Engineer: Our minibinder covers a largely hydrophobic face of a Sphingomonas winged helix DNA-binding domain, formed by one long helix and the chain's C-terminal end.

The target is MQLARMAEGLQYGPSLTTRDIAPPGTAIPSHLLVAAKLLGDLRQKQEAFLGRPGLFSDPGWDILLSILIDEGSGRPSYVKSVTIAAGLPDTTGLEWIRRLELHGLIISKADAADRRRRLLSLSIKGRNGLLGVLRSFVTSARP

The starting binder is GEEPFRRIYARLKREMPDASPEEYFDEFVKRAKEASDDPEEAERGLEDIELFARFIVREAARAQ

This is the structural model for those sequences.
């Protein structure tokens, strides 16, 4: 599934509910976390189904889903673990992370405990946008 | 549209009563791949995989 196709349902802006704005302690609705996990898995299974790993890669989408899943699961997102989860070579993963930062979708910070590691989180824009896409996946008419 | 997926999901729940939504999806994909022998069946299998993923998410939303 292409990020652009999923983004057709994306409604950028403040029209999302207050639960989509990340106040302290607000959990991601469980059905949207399931959606993120299945969508993160779907592309990989489609490629495996065709015997063509990497053919339909959407690295930006995979990175965003990985960060959201970590947040919904109470886990930190590190650059290394996100690129591994997205199935990307290190250089490619770093290029996409920088691109997502430049578009204001993710935020990176040095890990205070280990400055060799960078922590990733969704920006408010990135989180609201991604949740909107996931809601569209849930509420979309049957294909 | 969703009736075949509802029947399959009900069967998976009986066979794997403690499985997560992700595990039901994994099993569905496995069976779809085993049933797919040529390019036309593969294309239909790809569509069914996406449709089943959407079905599972909608079922999870109904339980919430």
């Amino acid at each position: 599934m292409q990020l652009a196709r999923m983004a057709e349902g994306l409604q950028y802006g403040p029209s999302l509910t207050t639960r989509d704005i990340a106040p302290p302690g607000t959990a991601i609705p469980s059905h949207l976390l399931v959606a993120a996990k299945l969508l993160g898995d779907l592309r990989q299974k489609q490629e495996a189904f065709l015997g063509r790993p990497g053919l339909f890669s959407d690295p930006g989408w995979d990175i965003l889903l990985s960060i959201l899943i970590d947040e919904g699961s109470g886990r930190p997102s590190y650059v290394k673990s996100v690129t591994i989860a997205a199935g990307l070579p290190d250089t490619t993963g770093l290029e996409w992370i920088r691109r997502l930062e430049l578009h204001g979708l993710i935020i990176s910070k040095a890990d205070a405990a280990d400055r060799r590691r960078r922590l990733l989180s969704l920006s408010i824009k990135g989180r609201n946008g991604l949740l909107g896409v996931l809601r569209s996946f849930v509420t979309s008419a049957r294909p | 549209g969703e009736e075949p997926f509802r029947r399959i999901y009900a069967r998976l729940k009986r066979e794997m009563p403690d499985a997560s939504p992700e595990e039901y999806f994994d099993e569905f994909v496995k069976r779809a791949k085993e049933a797919s022998d040529d390019p036309e069946e593969a294309e239909r299998g790809l569509e069914d995989i996406e449709l089943f993923a959407r079905f599972i998410v909608r079922e999870a939303a109904r339980a919430q």

Analyst: The binder meets that face with its second and third helices. All structures and binding effects here are computed predictions, not laboratory measurements. Each mutant of the binder is compared with the template, the best design so far.

Engineer: What about alanine 42 to serine with leucine 46 to tyrosine, in the third helix?

Analyst: That is expected to reduce affinity, and the mutant cannot be placed reliably. In the template, Ala42 grazes target Phe49, while Leu46 nestles against target Gln46, Phe49 and Leu50. A bulkier, more polar tyrosine may fit there poorly.

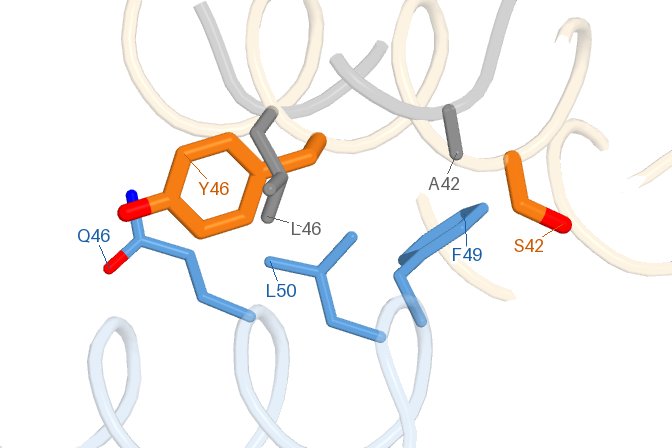
Leucine 46 to tyrosine and alanine 42 to serine near target Gln46, Phe49 and Leu50, with old side chains gray, new ones orange and target residues blue. Each close-up shows one of several predicted models, with close polar atoms joined by dashes; some don't hold up in repeat predictions, and the text doesn't count them.

Engineer: And arginine 54 to glutamine with glutamine 64 to glutamate?

Analyst: A predicted gain, so this becomes the template. Gln54 preserves arginine's hydrogen bond to the backbone of target Phe137. At the binder's tip, Glu64 keeps the hydrogen bonds to target Ser30 and His31, adds bonds to their backbone and touches Pro29. Carboxylates suit the exposed amides at a helix's start, which may explain the result.

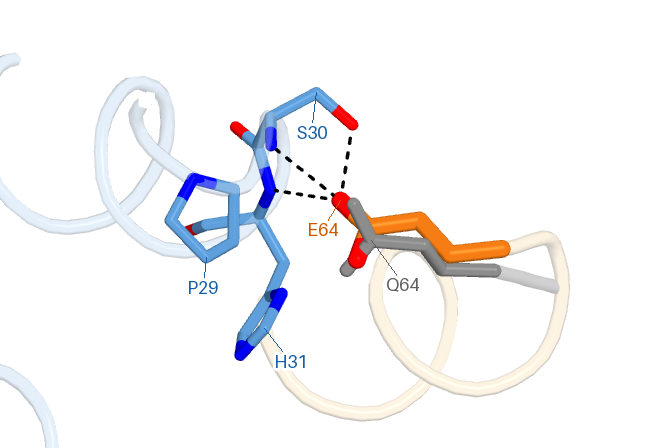
Glutamine 64 to glutamate beside target Pro29, Ser30 and His31.

Engineer: Proline 21 to methionine, phenylalanine 25 to glutamine and serine 36 to phenylalanine?

Analyst: A large predicted loss, with no dependable binding mode. Pro21 rests on target Val34, and Ser36 only brushes target Phe49. Phe25 spans target Leu38, Asp41, Leu42 and Lys45, so replacing its ring is my main suspect.

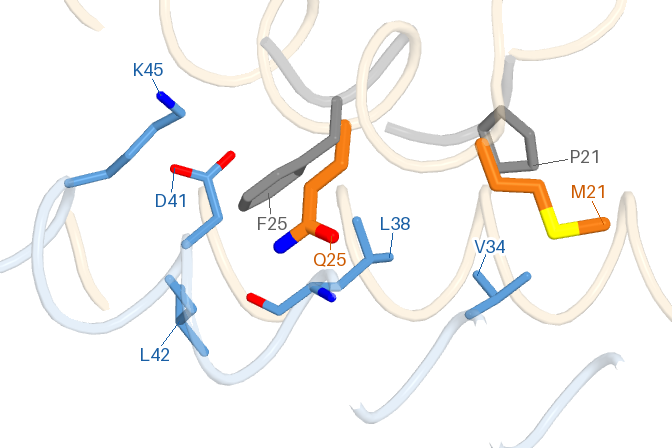
Phenylalanine 25 to glutamine and proline 21 to methionine, overlaid on the template's pose, near target Val34, Leu38 and Leu42.

Engineer: How do glutamate 50 to arginine and glutamate 64 to aspartate fare?

Analyst: They are predicted to diminish binding. Arg50 still touches target Leu42. The shorter Asp64 loses its packing on target Pro29, Ser30 and His31 and its bond to the Ser30 backbone, suggesting that reach matters as well as charge.

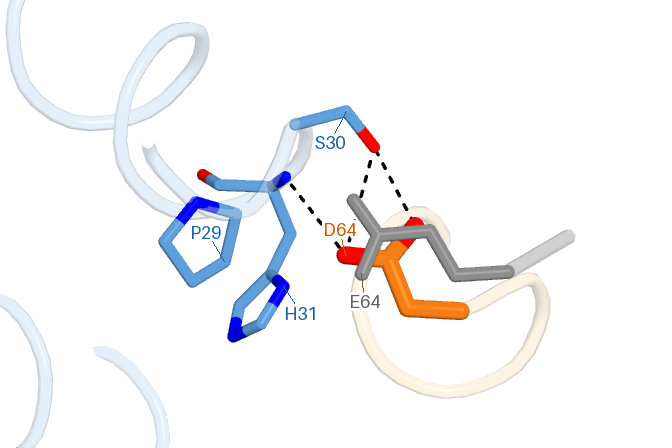
Glutamate 64 to aspartate beside target Pro29, Ser30 and His31.

Engineer: Phenylalanine 25 to methionine, alanine 53 to phenylalanine and isoleucine 56 to valine?

Analyst: Affinity is expected to fall sharply, and the docking becomes uncertain. All three original residues touch target Leu38. Shrinking two while putting a rigid ring between them may spoil the fit around it.

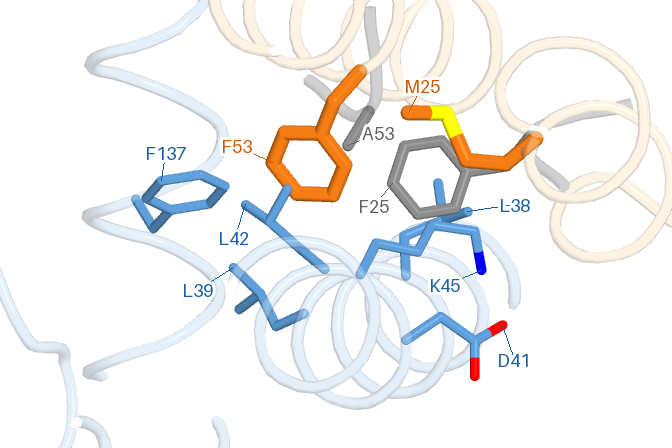
Alanine 53 to phenylalanine and phenylalanine 25 to methionine near target Leu38, Leu42 and Phe137.

Engineer: What of glutamate 50 to leucine with isoleucine 56 to threonine?

Analyst: A predicted loss. Position 50 trades its contact with target Leu42 for one with Phe137. Thr56 still meets target Leu38, but offers that greasy side chain less carbon and a hydroxyl, probably a poorer match.

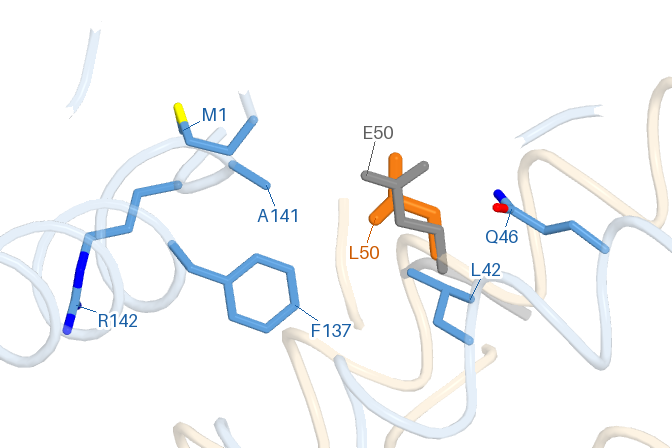
Glutamate 50 to leucine near target Leu42 and Phe137.

Engineer: Glutamate 50 to aspartate, alanine 53 to arginine and glutamate 64 to isoleucine?

Analyst: These are expected to reduce affinity greatly, leaving no trustworthy model of the complex. Asp50 shortens a side chain that touches target Leu42, Arg53 could bury a charge against target Leu38, and isoleucine cannot make glutamate's side-chain hydrogen bonds.

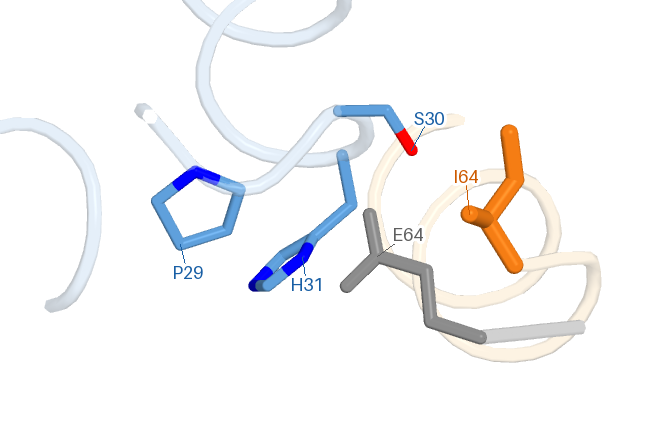
Glutamate 64 to isoleucine, overlaid on the template's pose, beside target Pro29, Ser30 and His31.

Engineer: Suppose we change proline 21 to tryptophan and valine 57 to tryptophan.

Analyst: The predicted loss is large, and the binder's placement is unresolved. Pro21 touches target Val34, while Val57 sits among target His31, Val34, Ala35, Phe137 and Val138. Such an enclosed spot probably lacks room for tryptophan.

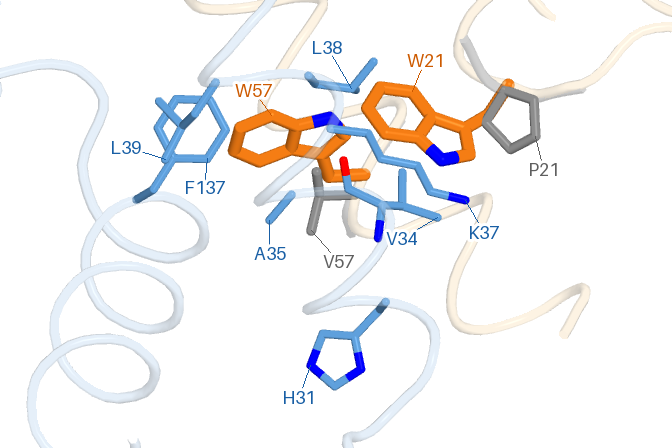
Valine 57 to tryptophan and proline 21 to tryptophan, overlaid on the template's pose, near target His31, Val34 and Phe137.

Engineer: Alanine 61 to methionine with glutamate 64 to glycine?

Analyst: That is predicted to diminish binding. Met61 keeps target His31 and also reaches Val138, but Gly64 merely skims target Ser30. The extra packing apparently cannot repay the lost hydrogen bonds.

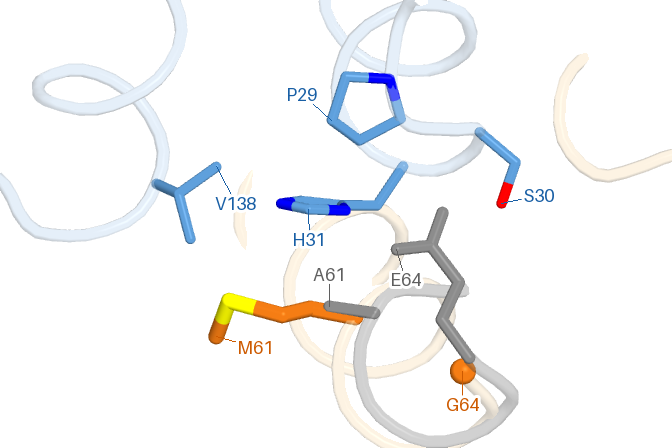
Glutamate 64 to glycine and alanine 61 to methionine near target Ser30, His31 and Val138.

Engineer: Valine 29 to serine, alanine 42 to arginine and glutamate 50 to threonine?

Analyst: Together they are expected to enhance affinity, and all three enter the template. Arg42 lies against target Phe49, which alanine hardly reached. Ser29 and Thr50 retain their predecessors' target partners, Lys45 and Leu42 respectively. Covering the ring or removing a charge beside Leu42 could help, but the effects cannot be separated.

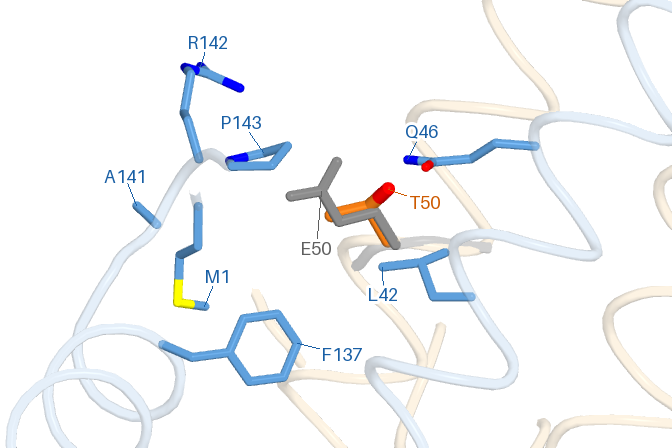
Glutamate 50 to threonine near target Leu42, Gln46 and Phe137.

Engineer: Glutamine 54 to tryptophan, isoleucine 56 to valine and glutamate 64 to leucine?

Analyst: A steep predicted loss, without a credible pose. The mutations replace the side chains that hydrogen-bond to target Phe137, Ser30 and His31, and trim one touching target Leu38. Disturbing both polar anchors may be too much.

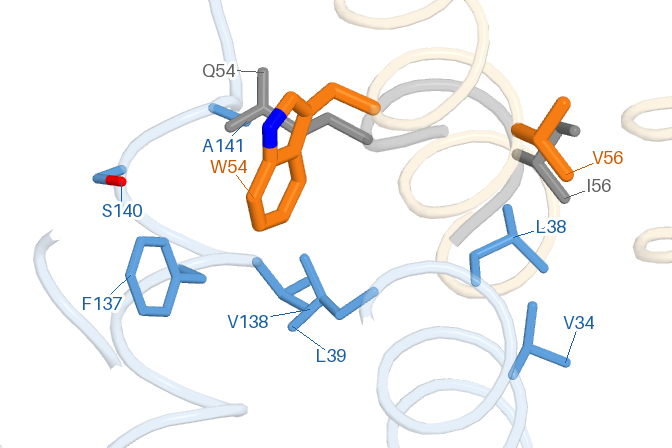
Glutamine 54 to tryptophan and isoleucine 56 to valine near target Leu38 and Phe137.

Engineer: In the second helix, glutamate 22 to aspartate, phenylalanine 25 to serine and lysine 33 to arginine?

Analyst: Binding is predicted to diminish greatly, and no arrangement is convincing. In the template, Glu22 forms a salt bridge with target Lys37, and Lys33 leans on target Phe49. Those two mutations conserve charge, so the likelier cause is that serine cannot fill Phe25's place over target Leu38 and Leu42.

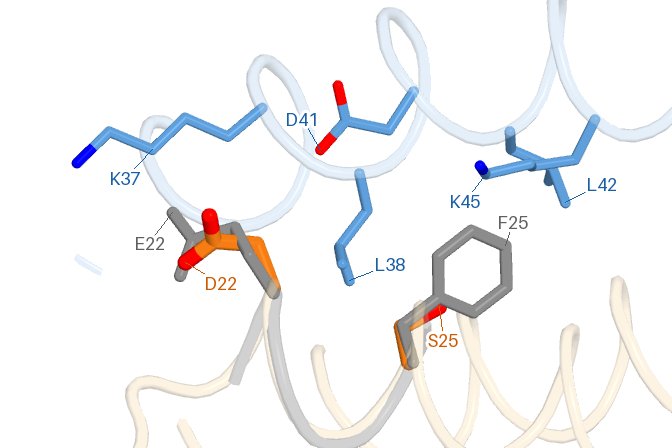
Glutamate 22 to aspartate and phenylalanine 25 to serine near target Lys37, Leu38 and Leu42.

Engineer: Aspartate 26 to asparagine, arginine 42 to lysine and isoleucine 49 to aspartate?

Analyst: They are expected to reduce affinity. Asn26 removes a like-charge pairing with target Asp41 but forfeits the salt bridge to target Lys45, which hydrogen-bonds to binder Ser29 instead. Asp49 scarcely meets target Leu42 and Lys45, where isoleucine packed well. Binder positions 33, 42 and 49 all lose target Phe49, and uncovering that ring is probably costly.

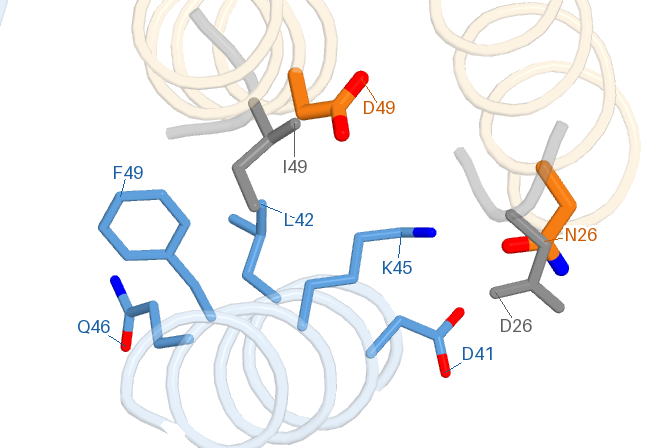
Isoleucine 49 to aspartate and aspartate 26 to asparagine near target Asp41, Lys45 and Phe49.

Engineer: Leucine 46 to methionine, isoleucine 49 to leucine and valine 57 to phenylalanine?

Analyst: A large predicted loss, with the complex poorly defined. Leu46 and Ile49 both contact target Phe49, and their replacements are conservative. Phe57, like the earlier tryptophan, may overfill the space by target Val34 and Ala35.

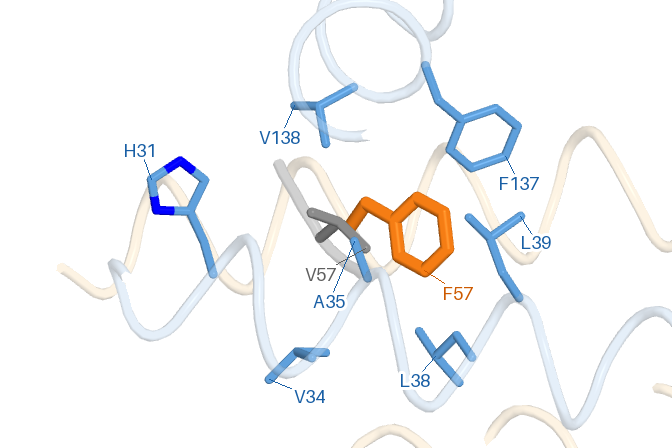
Valine 57 to phenylalanine near target Val34, Ala35 and Val138.

Engineer: Alanine 53 to isoleucine, isoleucine 56 to leucine and alanine 60 to valine?

Analyst: This set is predicted to boost binding and becomes the template. Ile53 extends alanine's contact with target Leu38 to Leu39, Leu42 and Phe137. Leu56 stays on target Leu38, and Val60 adds target Val34 to His31. Binder Arg58 also gains a hydrogen bond to the backbone of target Ser140. Modest aliphatic growth seems to fill gaps, though no mutation earns the credit alone.

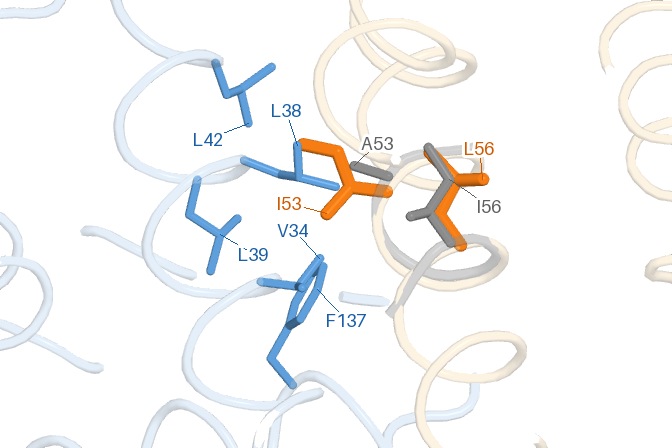
Alanine 53 to isoleucine and isoleucine 56 to leucine near target Leu38, Leu39, Leu42 and Phe137.

Engineer: Glutamate 22 to glutamine with leucine 46 to proline?

Analyst: Affinity is expected to drop substantially. Gln22 exchanges the salt bridge with target Lys37 for a hydrogen bond to Asp41. Pro46 abandons leucine's packing on target Gln46, Phe49 and Leu50, and may also distort the third helix.

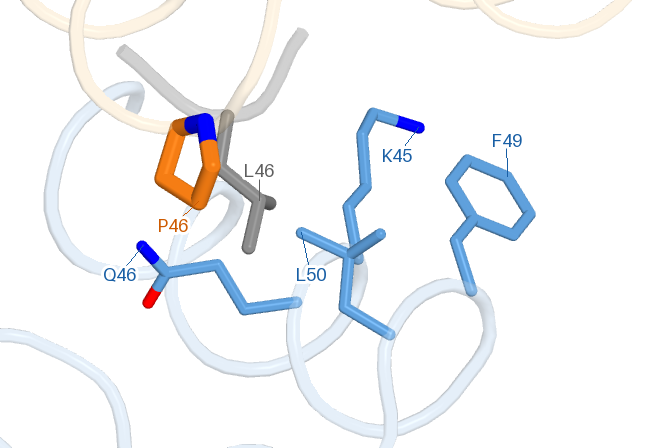
Leucine 46 to proline near target Gln46, Phe49 and Leu50.

Engineer: Leucine 51 to methionine with isoleucine 53 to valine?

Analyst: A predicted loss. Met51 leaves target Pro143 and only grazes Arg142. Val53, one carbon smaller, keeps target Leu38 and Phe137 but loses Leu39 and Leu42, which supports the idea that isoleucine fills a gap.

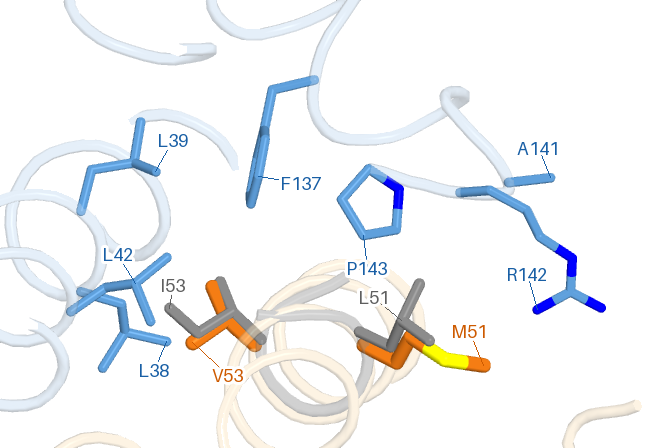
Isoleucine 53 to valine and leucine 51 to methionine near target Leu39, Leu42 and Pro143.

Engineer: Phenylalanine 25 to leucine with lysine 33 to glutamate?

Analyst: That pair is predicted to diminish binding. Leu25 holds target Leu38 and Lys45 but misses Asp41 and Leu42. Glu33 keeps target Phe49 but loses Ala48, so both cover less surface.

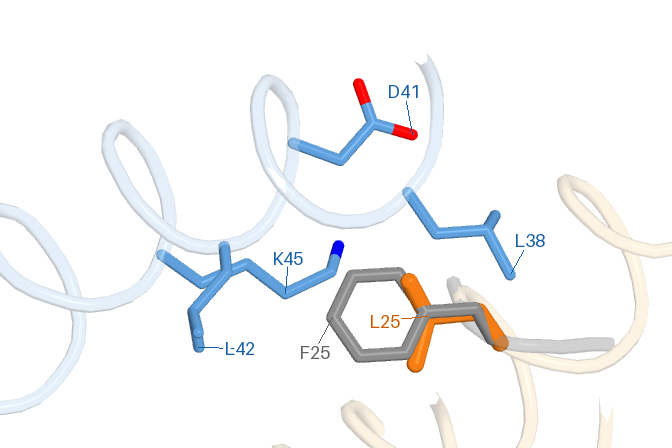
Phenylalanine 25 to leucine near target Leu38, Asp41, Leu42 and Lys45.

Engineer: And phenylalanine 25 to leucine with valine 60 to methionine?

Analyst: This too is expected to reduce affinity. Met60 keeps valine's target partners, His31 and Val34, while Leu25 loses the same contacts as before. Binder Glu22 also loses its salt bridge. The recurring result suggests that position 25 needs the ring's breadth.

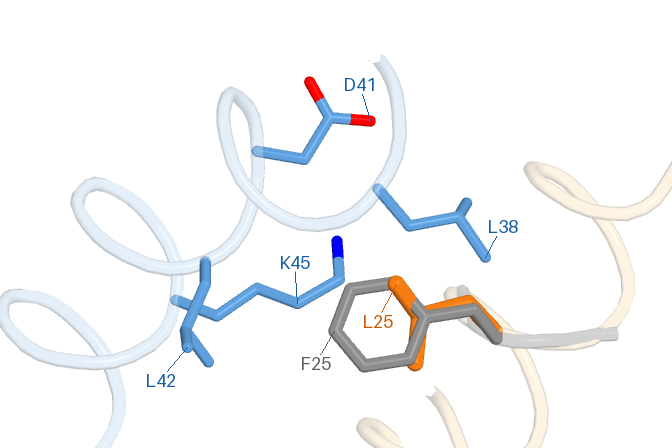
Phenylalanine 25 to leucine beside target Leu38, Asp41, Leu42 and Lys45.

Engineer: Which design comes out best?

Analyst: The template carrying Ser29, Arg42, Thr50, Ile53, Gln54, Leu56, Val60 and Glu64. It has a confidently modelled interface and a large predicted gain over the start.

Its sequence is GEEPFRRIYARLKREMPDASPEEYFDEFSKRAKEASDDPEERERGLEDITLFIQFLVREVARAE

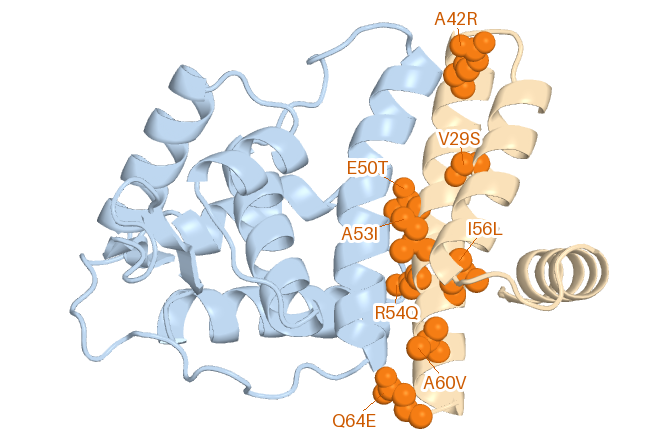
The final complex, with the target pale blue, the binder pale orange and side chains that differ from the start as orange spheres.

Engineer: So what does this target want from a binder?

Analyst: The predictions favor closely fitted hydrophobic side chains along its long helix. Binder Phe25, Ile53 and Leu56 surround target Leu38; Leu46, Ile49 and Arg42 cover target Phe49; and compact valines at 57 and 60 meet target His31 and Val34. Polar anchors border these: Glu64 at target Ser30 and His31, Gln54 at the Phe137 backbone, and Glu22 and Asp26 opposite Lys37 and Lys45.

They disfavor aromatic bulk at binder positions 53 and 57, charge at 49 and 53, proline at 46, smaller residues at 25, and shorter or nonpolar ones at 64. Because every mutant combines mutations, each of these preferences remains an inference.